# Side-chain replacements in a minibinder against a GatB/YqeY domain-containing protein

The target is a GatB/YqeY domain-containing protein from Bacillaceae.

Target sequence: MKTIKDDMITAMKLRDKVKVVALRMLLATFEKERIALKVPELNEDQIITCINREIKAIDQEIEGLVNAGRSTLDQEYQKTVLQAYLPKQLTQEEVVALITEVVGRTSNMGMAMKELTPQLKGKADMKKVSQLVKEAFSK

Starting binder sequence: GPSNPPGRTPAERARLLDRLAERMARLMKRERVSPEKQEILLRVARGLLSDPEYRVFLRAFRRHARALQ

Backbone model:
């Protein structure tokens, strides 16, 4: 959180208005979540959740802009800015390996997702992971 | 989601896919995975890999699975 505030100040000094907006919105989201959860500080999982929430909102905005035939350059940049605060993302191979190991020893989607989520949250696209595991277990 | 890092050669990619295929084949033998679950695991790989990557992976998987019999 302090690092994000420092980065925002730096972006203001560099007159990077698009980055400033993205970081200001992210900090506002953190504060709203902190108040809602009634905690003095957000933990790492809560911070990751907030960052992914903002990225999802940006993706929705991008979809609307594409449908309207408008530029998405600012929004793509904002997405990149926010992604830099997430933990290092797992490669496709690492994600396949983790899913393979867990699914191989579990009997249903519920059990698989219960074990996978702590290992993958913030490091992989959990919507994609959930979809693949669901499809894999359905007939 | 984010794309894979650029700069991997076809040979490096093939080696990574071969290692992944070996891990899956060994897991299936270790856990005595049913034919139904084997299909599940292969569908997961298909969903995460591109079509050309999946073909390389599947060929390597079959090779490793035969070697473990």

All structures and binding outcomes here come from computed predictions of the interface, not from measurement.

## p.Ala45Ile

The first candidate, p.Ala45Ile, is predicted to weaken binding relative to the starting design, which remains the baseline. In the binder's second helix, Ala45 only grazes target Val96. With isoleucine, the complex cannot be modelled reliably, perhaps because a branched side chain needs more room than this site offers.

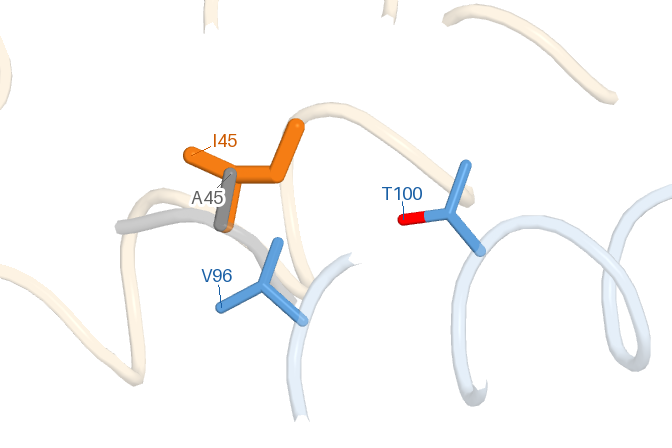
The p.Ala45Ile site with target Val96 and Thr100, showing the old side chain in gray, the new in orange and target residues in blue. The close-ups each come from a single predicted structure, whose polar contacts are dashed; the text goes by what most predictions agree on, which may be fewer bonds.

## p.Leu41Tyr and p.Arg43Asp

Together, p.Leu41Tyr and p.Arg43Asp are expected to reduce affinity, and neither is kept. In helix 2 of the baseline, Leu41 rests against target Thr100 and Val103, while Arg43 hydrogen-bonds to the backbone of target Ala136. The candidate has no dependable placement. Tyrosine may be too bulky, and aspartate cannot donate arginine's hydrogen bond, so either could be responsible.

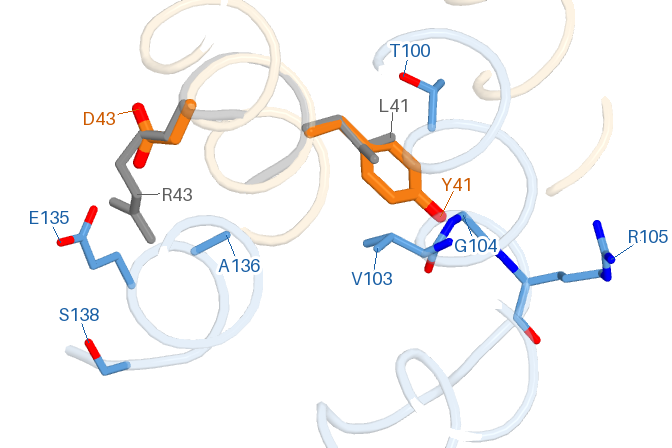
The p.Leu41Tyr and p.Arg43Asp candidate laid onto the baseline pose, with target Thr100, Val103 and Ala136.

## p.Met24Thr and p.Val33Met

Combining p.Met24Thr with p.Val33Met leaves predicted binding about the same. Threonine in binder helix 1 loses methionine's contact with target Thr100, whereas the new loop methionine settles against target Gly104, which valine hardly reaches. Binder Leu41 and Val44 also gain packing. These changes may offset one another, and the baseline stands.

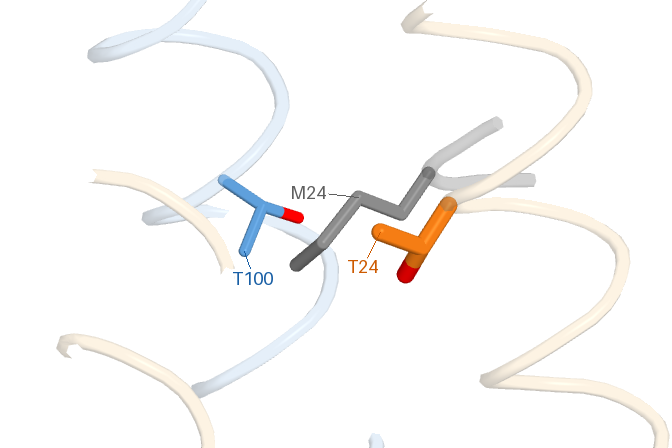
The p.Met24Thr replacement beside target Thr100.

## p.Ile40Val and p.Leu48Glu

The pair p.Ile40Val and p.Leu48Glu is predicted to impair binding and is set aside. On binder helix 2, Ile40 touches target Ala136 and Phe137, and Leu48 nestles among target Val95, Val96, Lys128 and Leu132. The new contacts are uncertain. Placing a carboxylate in largely nonpolar surroundings is probably costly, although shortening residue 40 may contribute.

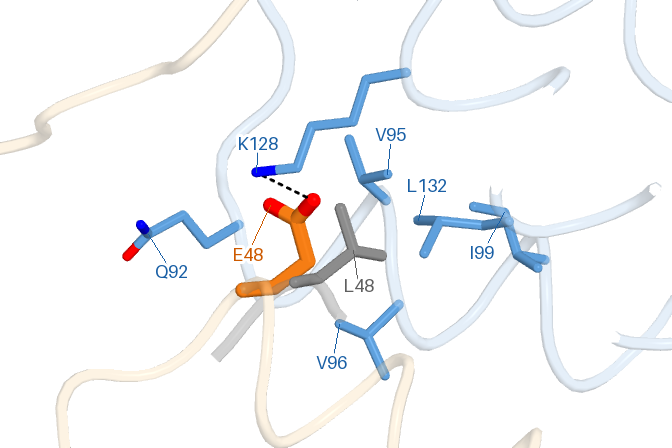
The p.Leu48Glu site among target Val95, Val96, Lys128 and Leu132.

## p.Lys37Met

On its own, p.Lys37Met is predicted to diminish binding, so lysine stays. From binder helix 2, Lys37 lies against target Gly104 and hydrogen-bonds to the backbone of target Val103 and Thr106, where a helix ends. Methionine yields no trustworthy arrangement of the complex. It offers similar reach but no amino group, suggesting that the hydrogen bonds matter.

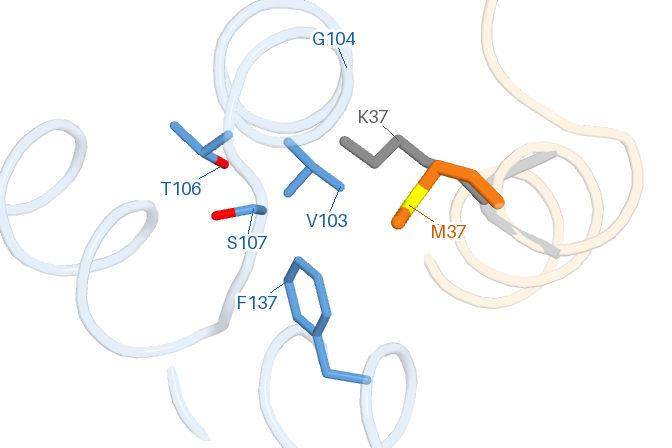
The p.Lys37Met candidate overlaid on the baseline pose, with target Val103, Gly104 and Thr106.

## p.Arg13Ile and p.Lys37Asn

A candidate carrying p.Arg13Ile and p.Lys37Asn is expected to reduce affinity and is dropped. Its position on the target is unresolved. Isoleucine cannot reproduce the salt bridge from Arg13, in binder helix 1, to target Glu93. Asparagine can donate hydrogen bonds but may be too short to reach the backbone that lysine engages.

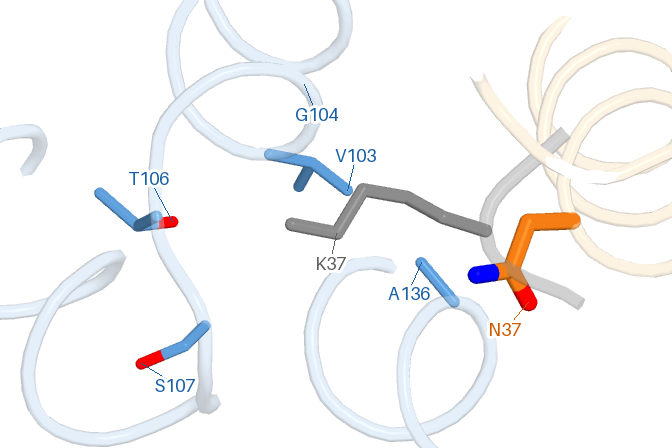
The p.Lys37Asn site with target Val103, Gly104 and Thr106.

## p.Leu27Phe

The replacement p.Leu27Phe is predicted to strengthen binding greatly, and this candidate becomes the baseline. In binder helix 1, leucine contacts target Thr100 and Glu101; phenylalanine instead covers Glu101 and Gly104. Glycine leaves the helix backbone exposed, plausibly providing a seat for a flat ring.

Binder Leu41 also gains contact with target Gly104, and binder Val44 with target Thr100. The predicted gain comes even though binder Arg30 loses its salt bridge to target Glu101, binder Arg43 its hydrogen bond to target Ala136, and binder Ile40 its contact with target Phe137.

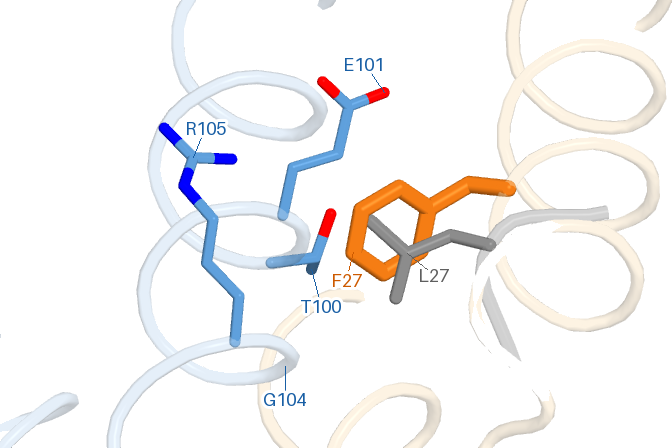
The p.Leu27Phe replacement with target Thr100, Glu101, Gly104 and Arg105.

## p.Glu31Gln

With p.Glu31Gln, expected affinity is essentially unchanged, and the baseline keeps glutamate. Neither side chain at this helix 1 position engages the target steadily. Elsewhere, binder Arg13 gains a hydrogen bond to target Gln92 and a salt bridge to target Glu93, without evident benefit.

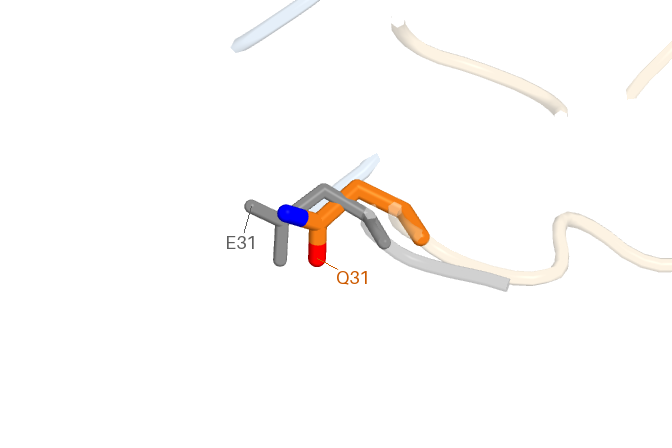
The p.Glu31Gln site, with no target residue near enough to draw.

## p.Leu16Val and p.Val44Ile

Introducing p.Leu16Val and p.Val44Ile is predicted to improve binding, and both enter the baseline. Residue 16, in binder helix 1, touches target Glu93 before and after. In helix 2, isoleucine retains valine's contacts with target Ile99 and Thr100 and extends to target Val103 and Ala136. Fuller nonpolar packing is a reasonable explanation, but neither replacement is tested alone.

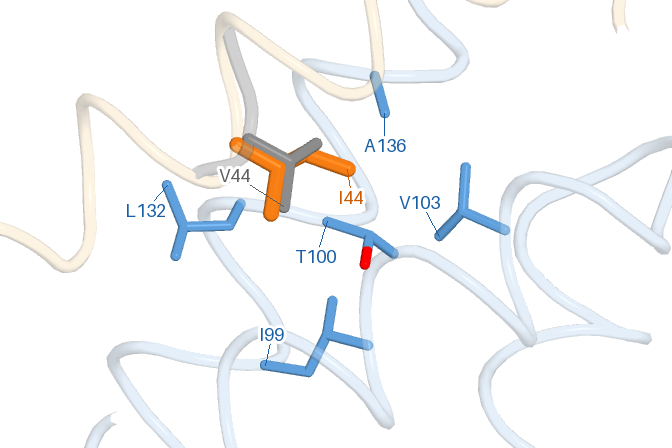
The p.Val44Ile site among target Ile99, Thr100, Val103 and Ala136.

## p.Arg23Ile and p.Phe27Gln

Jointly, p.Arg23Ile and p.Phe27Gln are predicted to weaken binding sharply, so both are discarded. In binder helix 1, Ile23 keeps contact with target Ala97 and adds target Glu93, but forfeits arginine's salt bridge to target Glu101. The binder's Phe27 ring, which in this baseline spans target Glu101, Gly104 and Arg105, gives way to a glutamine that touches target Thr100 and hydrogen-bonds to the backbone of Ala97. The new contacts apparently cannot compensate for losing the ring and salt bridge together.

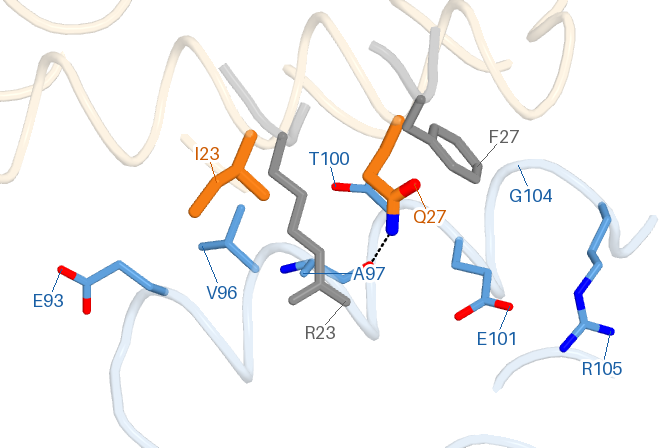
The p.Arg23Ile and p.Phe27Gln sites with target Ala97, Thr100, Glu101 and Gly104.

## p.Leu41Phe

Affinity is expected to fall steeply with p.Leu41Phe, and leucine is retained. Phenylalanine meets the same target residues, Thr100, Val103 and Gly104, but neighbouring contacts change. Binder Phe27 and Lys37 both lose target Gly104, and Lys37 also loses its hydrogen bond to target Val103. The larger side chain seems to crowd a closely fitted patch.

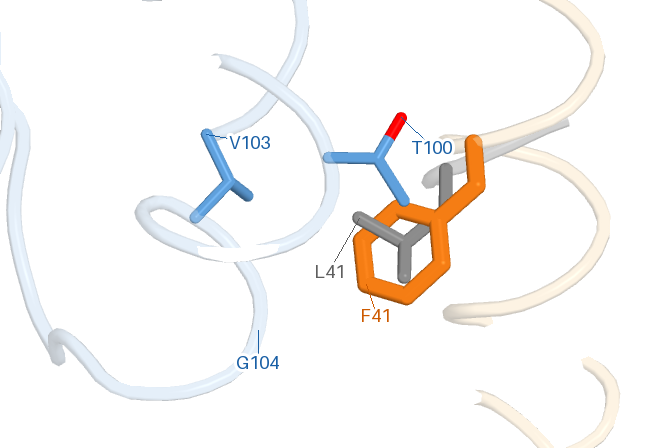
The p.Leu41Phe replacement with target Thr100, Val103 and Gly104.

## p.Leu48Gln

The p.Leu48Gln replacement is predicted to impair binding severely and is not adopted. Glutamine preserves the backbone hydrogen bond to target Gln92 and packing against target Val96 and Leu132, but no longer touches Val95 or Lys128. Binder Gly47 and Leu49 lose contacts too. Consistent with the earlier glutamate candidate, this site appears to need a hydrophobic side chain.

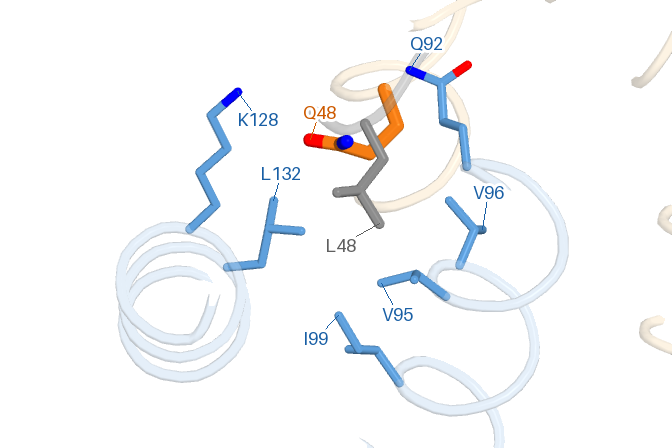
The p.Leu48Gln site with target Gln92, Val95, Val96, Lys128 and Leu132.

## p.Leu41Tyr and p.Glu53Asp

Pairing p.Leu41Tyr with p.Glu53Asp is predicted to diminish binding markedly, leaving the baseline as it is. No convincing bound structure emerges. Glu53, in binder helix 3, merely brushes target Gln92, whereas binder Leu41 sits against target Thr100, Val103 and Gly104. Given the phenylalanine result, aromatic bulk at position 41 is the likelier cause.

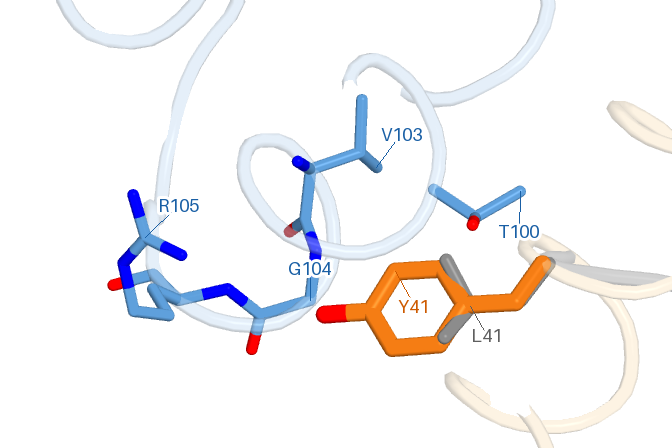
The p.Leu41Tyr candidate superimposed on the baseline pose, with target Thr100, Val103 and Gly104.

## p.Phe27Lys

By itself, p.Phe27Lys is expected to reduce affinity substantially, so phenylalanine remains. Lysine still touches target Glu101, without forming a salt bridge, and gives up target Gly104 and Arg105. Binder Arg23 also loses target Ala97. A broad ring seems to suit this surface better than a flexible chain, even one opposite in charge to the glutamate.

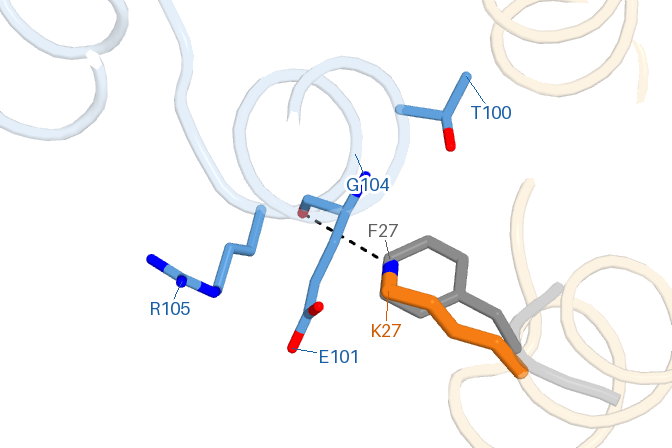
The p.Phe27Lys site beside target Glu101, Gly104 and Arg105.

## p.Val16Ala and p.Met24Leu

The combination of p.Val16Ala and p.Met24Leu is predicted to boost binding and becomes the baseline. Both lie in binder helix 1. Alanine maintains valine's contact with target Glu93, while leucine only skims target Thr100, against which methionine packs. The contacts do not explain the gain. Alanine favors helices more than valine does, which might help, but the two effects cannot be separated.

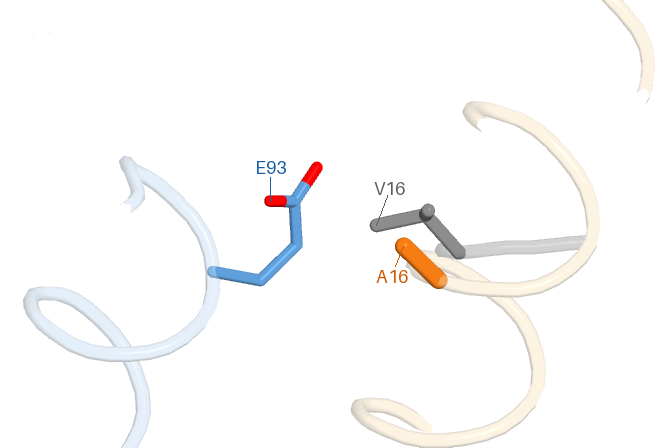
The p.Val16Ala replacement next to target Glu93.

## p.Val56Ile and p.Phe61His

Predicted binding hardly changes with p.Val56Ile and p.Phe61His, and neither is carried forward. Both positions belong to binder helix 3 and make no lasting target contact before or after, which probably accounts for the outcome.

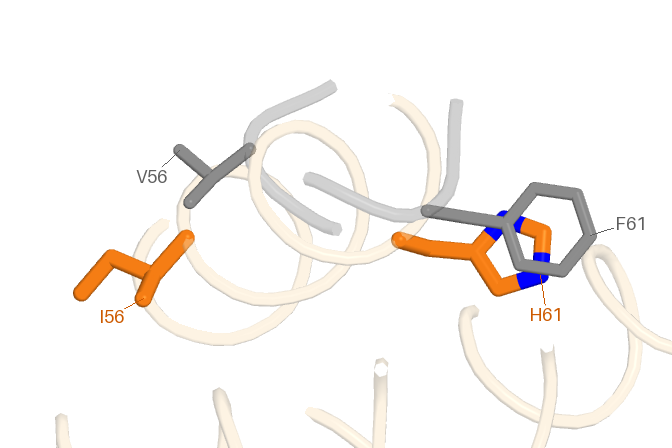
The p.Val56Ile and p.Phe61His sites, with no target residue close enough to show.

## The final design

The best design carries p.Leu16Ala, p.Met24Leu, p.Leu27Phe and p.Val44Ile, and is predicted to bind far more strongly than the start.

Final binder sequence: GPSNPPGRTPAERARALDRLAERLARFMKRERVSPEKQEILLRIARGLLSDPEYRVFLRAFRRHARALQ

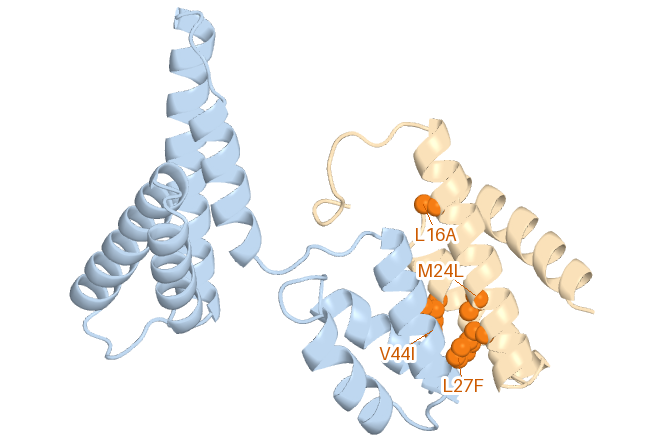
The whole final complex, with the target pale blue, the binder pale orange and side chains that differ from the start as orange spheres.

## What the target wants from a binder

The predictions favor two binder helices lying along the target helix that runs from Gln92 to Arg105. Around target Gly104, they prefer phenylalanine at binder position 27, leucine at 41, and a lysine at 37 that can hydrogen-bond to the target backbone. Aliphatic side chains at binder positions 20, 40, 44 and 48 continue the packing, with Leu48 the best supported. Binder Arg8 and Arg13 pair with target Glu93, and binder Arg23 with target Glu101, although their individual value is untested. The binder's Ala16, Leu24 and Ile44 are favored on the evidence of paired replacements only.

The predictions disfavor aromatic rings at binder position 41, polar or charged side chains at 27 and 48, loss of the lysine at 37, and branched bulk at 45.